# A nanobody against a PadR family regulator

The target was a PadR family transcriptional regulator from unclassified Theionarchaea, possibly just one domain of it.

Target sequence: MRNEETGGDPKFEKNLISGIISLILLAITEKSKEPLYGYRIWKEMEARENGKVSLKQGTIYPVLRTLQKEGLLESEIRASESGPARKYYWITAKGKGTLKIWKESWYNTRDFVESILGGETHE

Starting nanobody, numbered sequentially along its chain: QVQLQESGGGLVQAGGSLRLSCAASGSISISSAMGWYRQAPGKEREFVAAISWKGTTVYADSVKGRFTISRDNAKNTVYLQMNSLKPEDTAVYYCAVLALFRPEVDYWGQGTQVTVSS

This is the structural model for those sequences.
Amino acid sequence: MRNEETGGDPKFEKNLISGIISLILLAITEKSKEPLYGYRIWKEMEARENGKVSLKQGTIYPVLRTLQKEGLLESEIRASESGPARKYYWITAKGKGTLKIWKESWYNTRDFVESILGGETHE
Amino acid sequence: QVQLQESGGGLVQAGGSLRLSCAASGSISISSAMGWYRQAPGKEREFVAAISWKGTTVYADSVKGRFTISRDNAKNTVYLQMNSLKPEDTAVYYCAVLALFRPEVDYWGQGTQVTVSS
């Protein structure tokens, strides 16, 4: 039994994570003190899921591009002395404001689900 | 199934003020953020402001300090108070219901014209 015990239903987890992936990626860039390239962003996500991310690395790039296109992130291609040029991302002021709203919505959604599952309040 | 009805647009002189209103009807989630976008002739539609159910706000840099977004949850209505208006604020203003956890807009209003004369 490899990752199946901790991953549960891979299709269900993929669908669930894909529904909130924009929130996750935006939050990672907001917490960073410096611009991050895509692989680094994915590694931050992997580290918080104990090395068992349900989504493949390549699935985050279209999301990052959409976040940049809609002005929540900015990006820049930066040269490297020892490797390929990489596209770095950082959060914008609009992105930070949007993240505040999305965090609020996440906590409201969480509290709603828990209230149905039998919890009272968990604020 | 969600309908957004804007009002309050019109003609105003530079330095003046307008207040836009947008009443939402239909099956809208009370946890959805609402906001305003605008589109000047020949330009792409651009973000102006958004507000969450609990009142958390976001503004475009170009309007920060001059525009104030607010909402009345009991009336399911969002407002945009526009002060110190400039000719470059001339546009069709659209009310929007924002997607949850996506940067896209779920529903657009029909728009209301704001014209600022010099």

Every structure and binding outcome here was predicted by computer, and none was measured.

## The contact loops, CDR2 and CDR3

Let's begin with a design that combined Val58Leu in CDR2 with Pro103Gly in CDR3. Against the incumbent, at that point the starting nanobody, predicted binding was a tie. Valine had rested on the target's Gly97 and Ile101, whereas leucine lay against Lys94 and Gly97. Proline had nestled among the target's Leu67, Glu70, Leu72 and Trp102, a patch that glycine only grazed, and the binder's Glu104 came near the like-charged target Glu70. The contacts didn't explain why this cost so little. Neither replacement was kept.

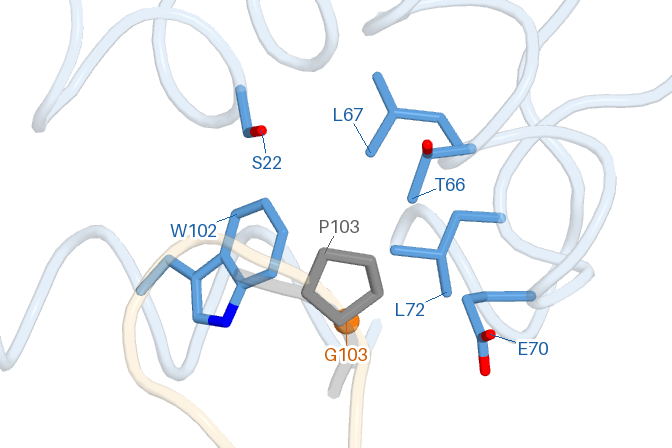
Pro103Gly near target Leu67, Glu70, Leu72 and Trp102, with the old side chain gray, the new one orange and target residues blue. Here and below, any dashes link polar atoms that lie close in one sampled model; only those that persist from model to model count as bonds in the text.

Next came Thr56Lys with Val58Thr, and predicted binding deteriorated. The binder's Thr56 had leaned on the target's Lys100 and Ile101 while hydrogen bonding to its Glu104. Lysine retained only the contact with Lys100, another positive residue. Thr58 touched what valine had, and the backbone of binder Thr57 gained a hydrogen bond to target Lys100. I would suspect position 56, though the two replacements weren't separated.

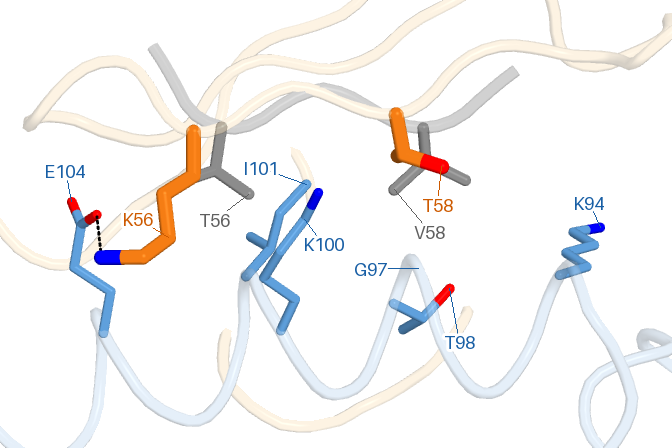
Thr56Lys and Val58Thr, with target Gly97, Lys100, Ile101 and Glu104.

Ser52Asp, on its own, likely made the nanobody a looser binder than the incumbent. Serine had touched the target's Ile101 and hydrogen bonded to its Glu104. Aspartate hardly met that glutamate, and the binder's Lys54 and Thr56 lost their packing and hydrogen bond to it, respectively. Binder Trp53 picked up target Asn108, apparently without compensating. The natural reading was that one carboxylate repelled the other.

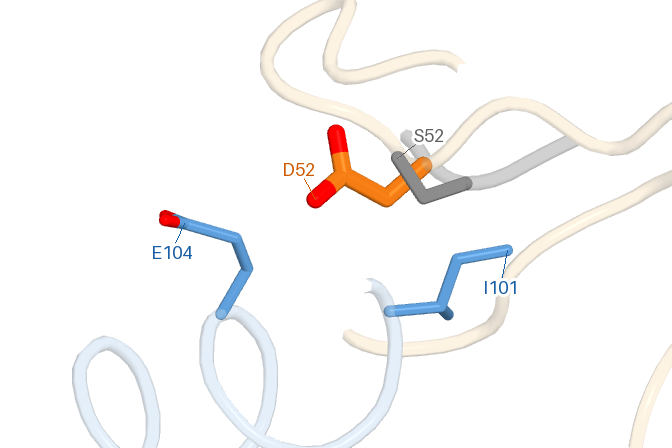
Ser52Asp beside target Ile101 and Glu104.

We then had Ala33Ser, Ser52Val, Leu100Arg and Phe101Trp together, and the computed effect on binding was strongly negative. Ser33 stayed marginal, while Arg100 gained a hydrogen bond to target Thr109. Tryptophan covered much of phenylalanine's hydrophobic site, losing target Ile20 but reaching Thr109 and bonding to the backbone of Trp102. Meanwhile, valine couldn't reproduce serine's hydrogen bond to target Glu104, and binder Thr56 let go of both that residue and Ile101. New bonds in CDR3 evidently didn't rescue the combination.

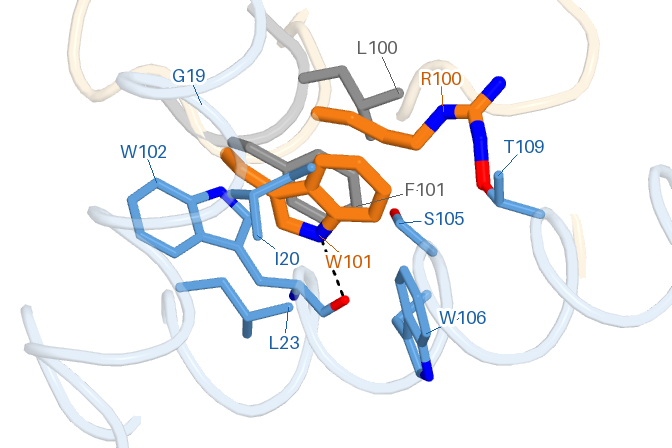
Phe101Trp and Leu100Arg, with target Ile20, Leu23, Trp102, Ser105, Trp106 and Thr109.

Versus the incumbent, the Pro103Arg variant was probably a far weaker binder. The complex could no longer be placed reliably, so there were no new contacts to read. Proline had fitted against the target's Leu67, Leu72 and Trp102, and a long, charged side chain plausibly couldn't be accommodated there, even with the target's Glu70 nearby.

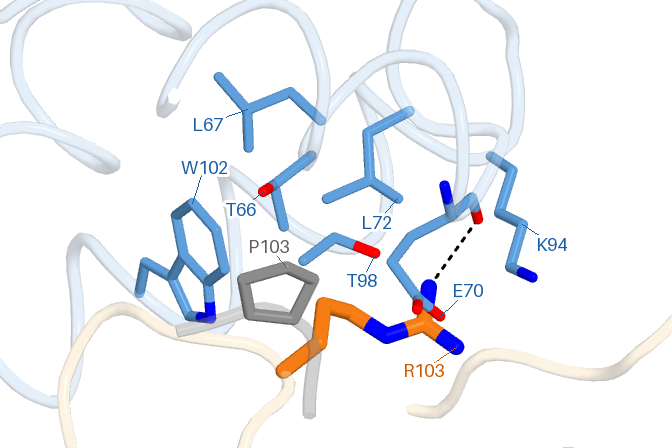
Pro103Arg among target Leu67, Glu70, Leu72 and Trp102.

## Along the helix from Lys94 to Thr109

Now take Val58Asn with Leu100Gln. In predicted binding, the advantage went to the variant. Asparagine gave up valine's contact with target Ile101, stayed against Gly97 and hydrogen bonded to the backbone of Lys94. A glycine leaves a helix backbone exposed, which may have suited a short amide. Gln100, like the leucine before it, only brushed the target, and the backbone of binder Lys54 gained a bond to target Glu104. Neither replacement could take sole credit, and both entered the new incumbent.

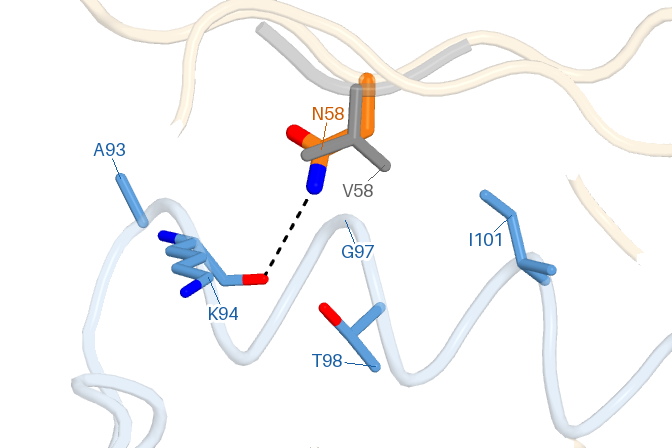
Val58Asn beside target Lys94, Gly97 and Ile101.

After Lys54Gly, modelled binding remained comparable. The lysine had lain against target Glu104 and hydrogen bonded to Asn108. Glycine lost both interactions but preserved the backbone bond to Glu104, suggesting that the side chain had contributed little. The incumbent stayed.

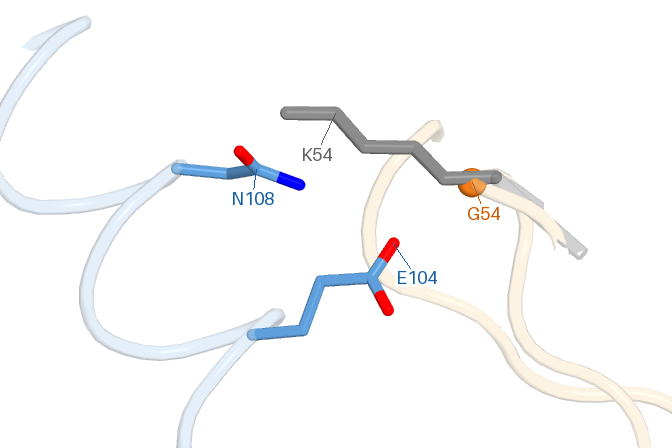
Lys54Gly with target Glu104 and Asn108.

Lys54Arg, Asn58Phe, Phe101Trp and Pro103Lys together likely made a much looser binder. No dependable arrangement of the complex emerged. The design removed the amide that had bonded to target Lys94, enlarged the ring beside target Leu23 and Trp106, and put a charge in proline's place. That last change echoed Pro103Arg, but the blame couldn't be assigned.

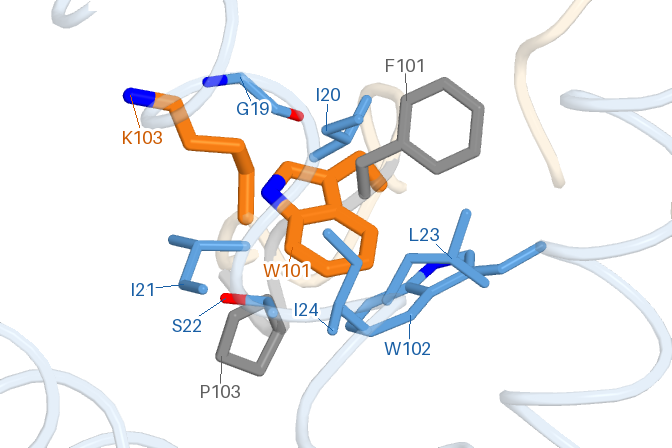
Phe101Trp and Pro103Lys laid onto the earlier design's pose, near target Ile20, Leu23 and Trp102.

Another design carried Ser52Met, Lys54His, Pro103Arg and Glu104Tyr, and its predicted effect on binding was sharply negative. Again the pose was too uncertain to interpret. Methionine removed the hydroxyl that had bonded to target Glu104, while the binder's own Glu104 had merely skimmed target Thr66. Since Pro103Arg had been so damaging alone, we learned little about its companions.

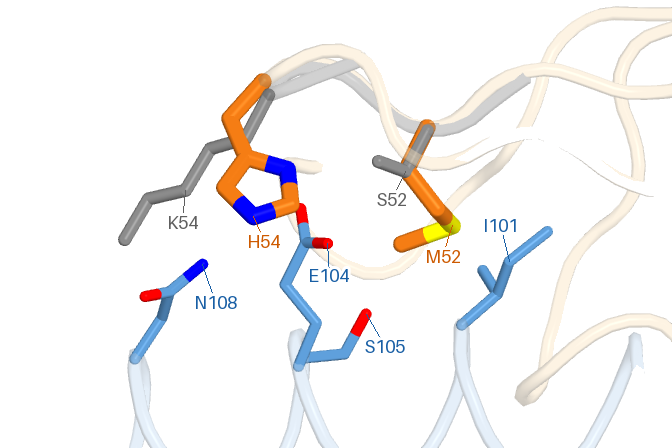
Lys54His and Ser52Met laid onto the earlier design's pose, with target Ile101, Glu104, Ser105 and Asn108.

The variant with Thr56Ile and Gln100Leu was probably a weaker binder than the incumbent. Isoleucine sat against the target's Lys100, Ile101 and Glu104, but had no hydroxyl to offer the glutamate. Leu100 was again peripheral, and the backbone of binder Ser31 gained a bond to target Ser105. Notice that the Thr56 hydrogen bond had once more vanished in a losing design, although the return to leucine could also have mattered.

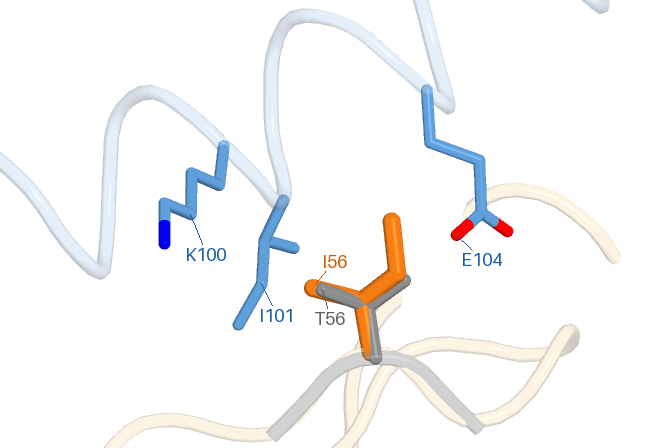
Thr56Ile against target Lys100, Ile101 and Glu104.

Ser52Asn against the incumbent was a predicted tie, and it wasn't kept. Asparagine left target Ile101 but still hydrogen bonded to Glu104. Binder Lys54 lost its bonds to target Glu104 and Asn108, while binder Trp53 settled against those residues and Ser105. Compare aspartate, which is nearly the same shape. The difference suggested that this spot accepted a neutral donor and resisted a negative charge.

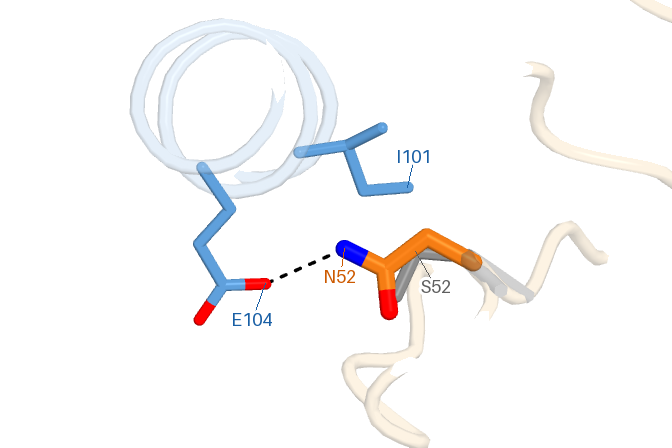
Ser52Asn beside target Ile101 and Glu104.

With Gly55Ser, Asn58Val, Arg102Asp and Glu104Asp, computed binding deteriorated. The binder's positions 55, 102 and 104 had little or no contact before or after. Valine regained target Ile101 but surrendered the bond to the Lys94 backbone, and binder Lys54 lost its backbone bond to target Glu104. That fitted a useful role for Asn58, though CDR3 had also become more negative.

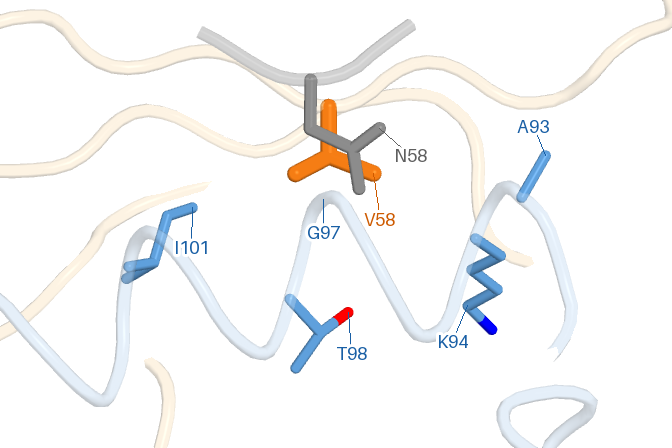
Asn58Val with target Lys94, Gly97 and Ile101.

## CDR3 and its neighboring loops

Pro103Val likely made the nanobody a looser binder. In the incumbent, proline touched the target's Thr66, Leu67, Glu70, Leu72 and Trp102, and valine lost Thr66 and Leu67. Being hydrophobic apparently wasn't enough. Since glycine had been tolerated alongside Val58Leu, perhaps the trouble was valine's branched shape or the loop conformation it preferred.

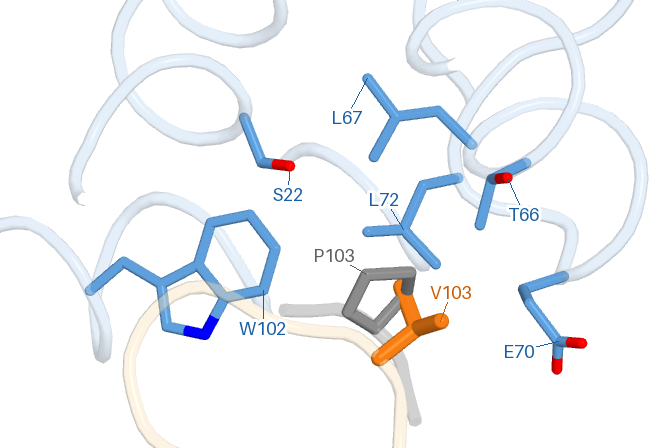
Pro103Val among target Thr66, Leu67, Glu70, Leu72 and Trp102.

For Leu98Trp, the predicted effect on binding was positive. Neither side chain made lasting contact with the target. Yet the binder's framework Tyr37 now hydrogen bonded to target Lys94, and its Gln100 to target Ser105 and Thr109. The larger ring may have braced CDR3 or adjusted how the nanobody sat, although that is an inference. This design became the incumbent.

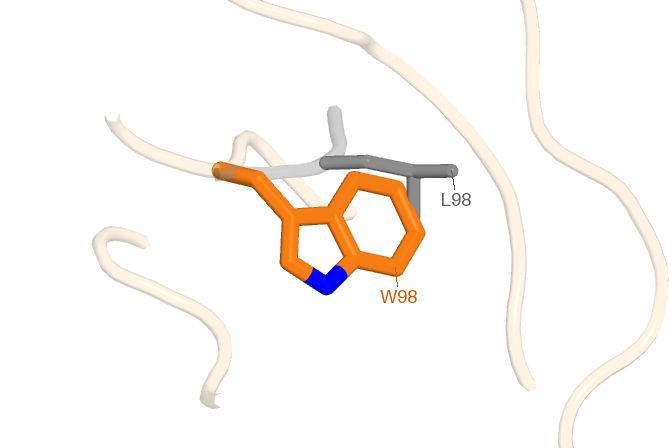
Leu98Trp, with no target residue close enough to be drawn.

The variant combining Ala33Leu, Ala50Ser, Ser52Phe and Asn58Leu was probably as good a binder as the incumbent. Leu33 made fuller contact with target Ile101, which Ser50 only grazed, and Phe52 spread over target Ile101, Glu104 and Ser105. The side-chain hydrogen bonds from positions 52 and 58 disappeared, as did binder Lys54's backbone bond and packing with target Glu104. Added hydrophobic contact may have balanced those losses. The incumbent remained.

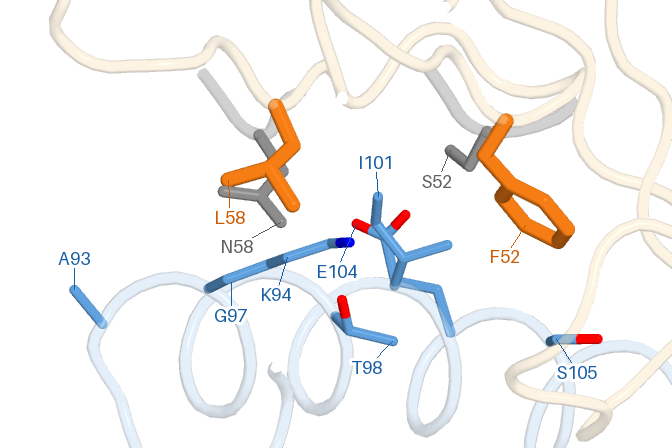
Asn58Leu and Ser52Phe, with target Gly97, Ile101, Glu104 and Ser105.

Then came Ser52Lys, Lys54Leu, Gln100Leu and Phe101Val, and the predicted advantage went overwhelmingly to the incumbent. The variant had no trustworthy pose. It gave up the side chains that had hydrogen bonded to the target's Glu104, Ser105, Asn108 and Thr109, along with the ring that had lain against Leu23, Trp102 and Trp106. Valine was plausibly too small for that site, but it was never tested alone.

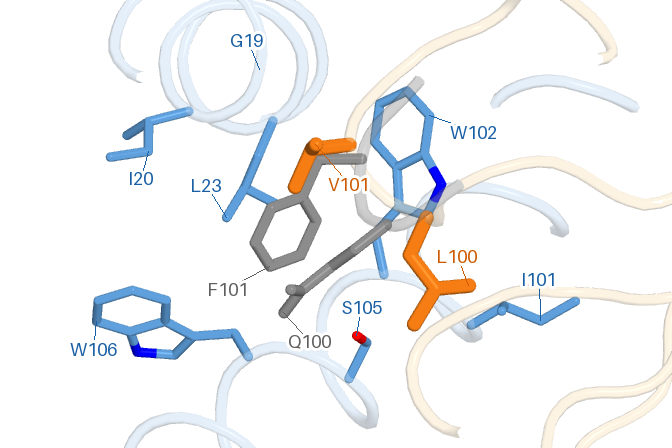
Phe101Val and Gln100Leu laid onto the earlier design's pose, near target Leu23, Trp102, Ser105 and Trp106.

After Ile30Ser, Lys54Gly, Ala99Gly and Asp106Ala, predicted binding improved. The binder's positions 30, 99 and 106 had no persistent target contact in either form. Gly54 kept the backbone bond to target Glu104 and shed lysine's other interactions, a change that had been neutral earlier. The contacts therefore didn't account for the gain, which might have come from loop shape. All four replacements passed into the new incumbent.

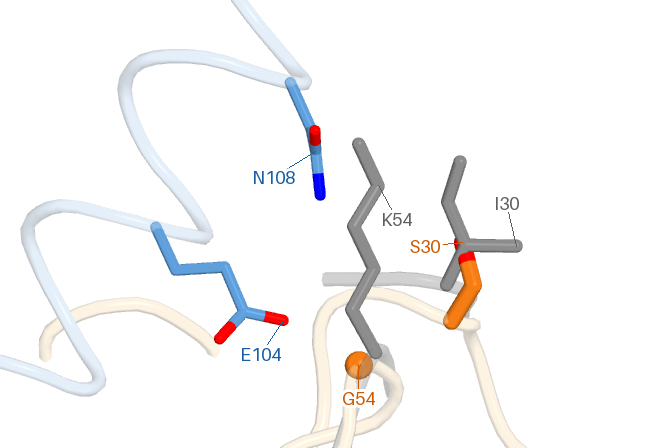
Lys54Gly and Ile30Ser, with target Glu104 and Asn108.

Ser31Gly with Glu104Met likely left the binder neither tighter nor looser. Position 31 just brushed target Ser105 either way. The binder's glutamate had lain against target Glu70, and methionine kept that contact and added Thr66. Removing a like-charge pairing brought no evident benefit, and the incumbent stood.

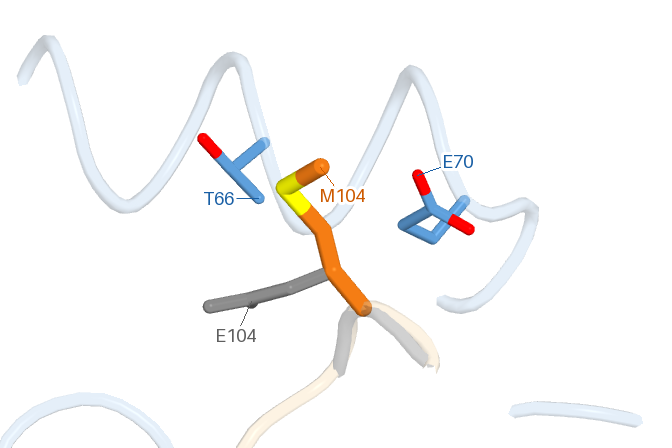
Glu104Met beside target Thr66 and Glu70.

## The whole interface

The best design overall carried Ile30Ser, Lys54Gly, Val58Asn, Leu98Trp, Ala99Gly, Leu100Gln and Asp106Ala. It was predicted to bind far better than the start, with a confidently modelled interface.

Its sequence was: QVQLQESGGGLVQAGGSLRLSCAASGSISSSSAMGWYRQAPGKEREFVAAISWGGTTNYADSVKGRFTISRDNAKNTVYLQMNSLKPEDTAVYYCAVWGQFRPEVAYWGQGTQVTVSS

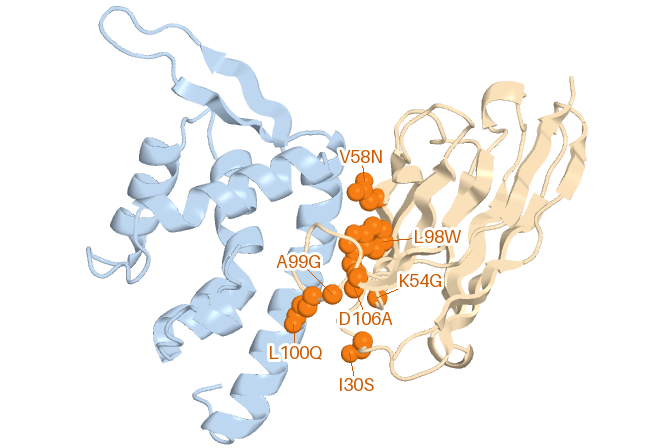
The final complex, with the target pale blue, the binder pale orange and side chains that differ from the start as orange spheres.

So what did this target want? In CDR3, the predictions favored the binder's Phe101 against the target's Ile20, Leu23, Trp102 and Trp106, and compact Pro103 against Thr66, Leu67, Glu70 and Trp102. Beside them, Gln100 supplied hydrogen bonds to target Ser105 and Thr109, which appeared once the binder had Trp98, itself out of contact.

In CDR2, they favored small, neutral donors around the target's Glu104: Ser52 or Asn52, Thr56, and the backbone of position 54, which needed no side chain. Binder Asn58 suited the backbone of target Lys94, a residue also met by framework Tyr37 and Phe47. A more hydrophobic set including Phe52 and Leu58 only drew level.

The predictions argued against aspartate at the binder's position 52, against arginine or valine at 103, and against losing Thr56's hydrogen bond. Every design that replaced Phe101 also fared much worse, though always with other changes, so the predictions favored leaving that ring in place.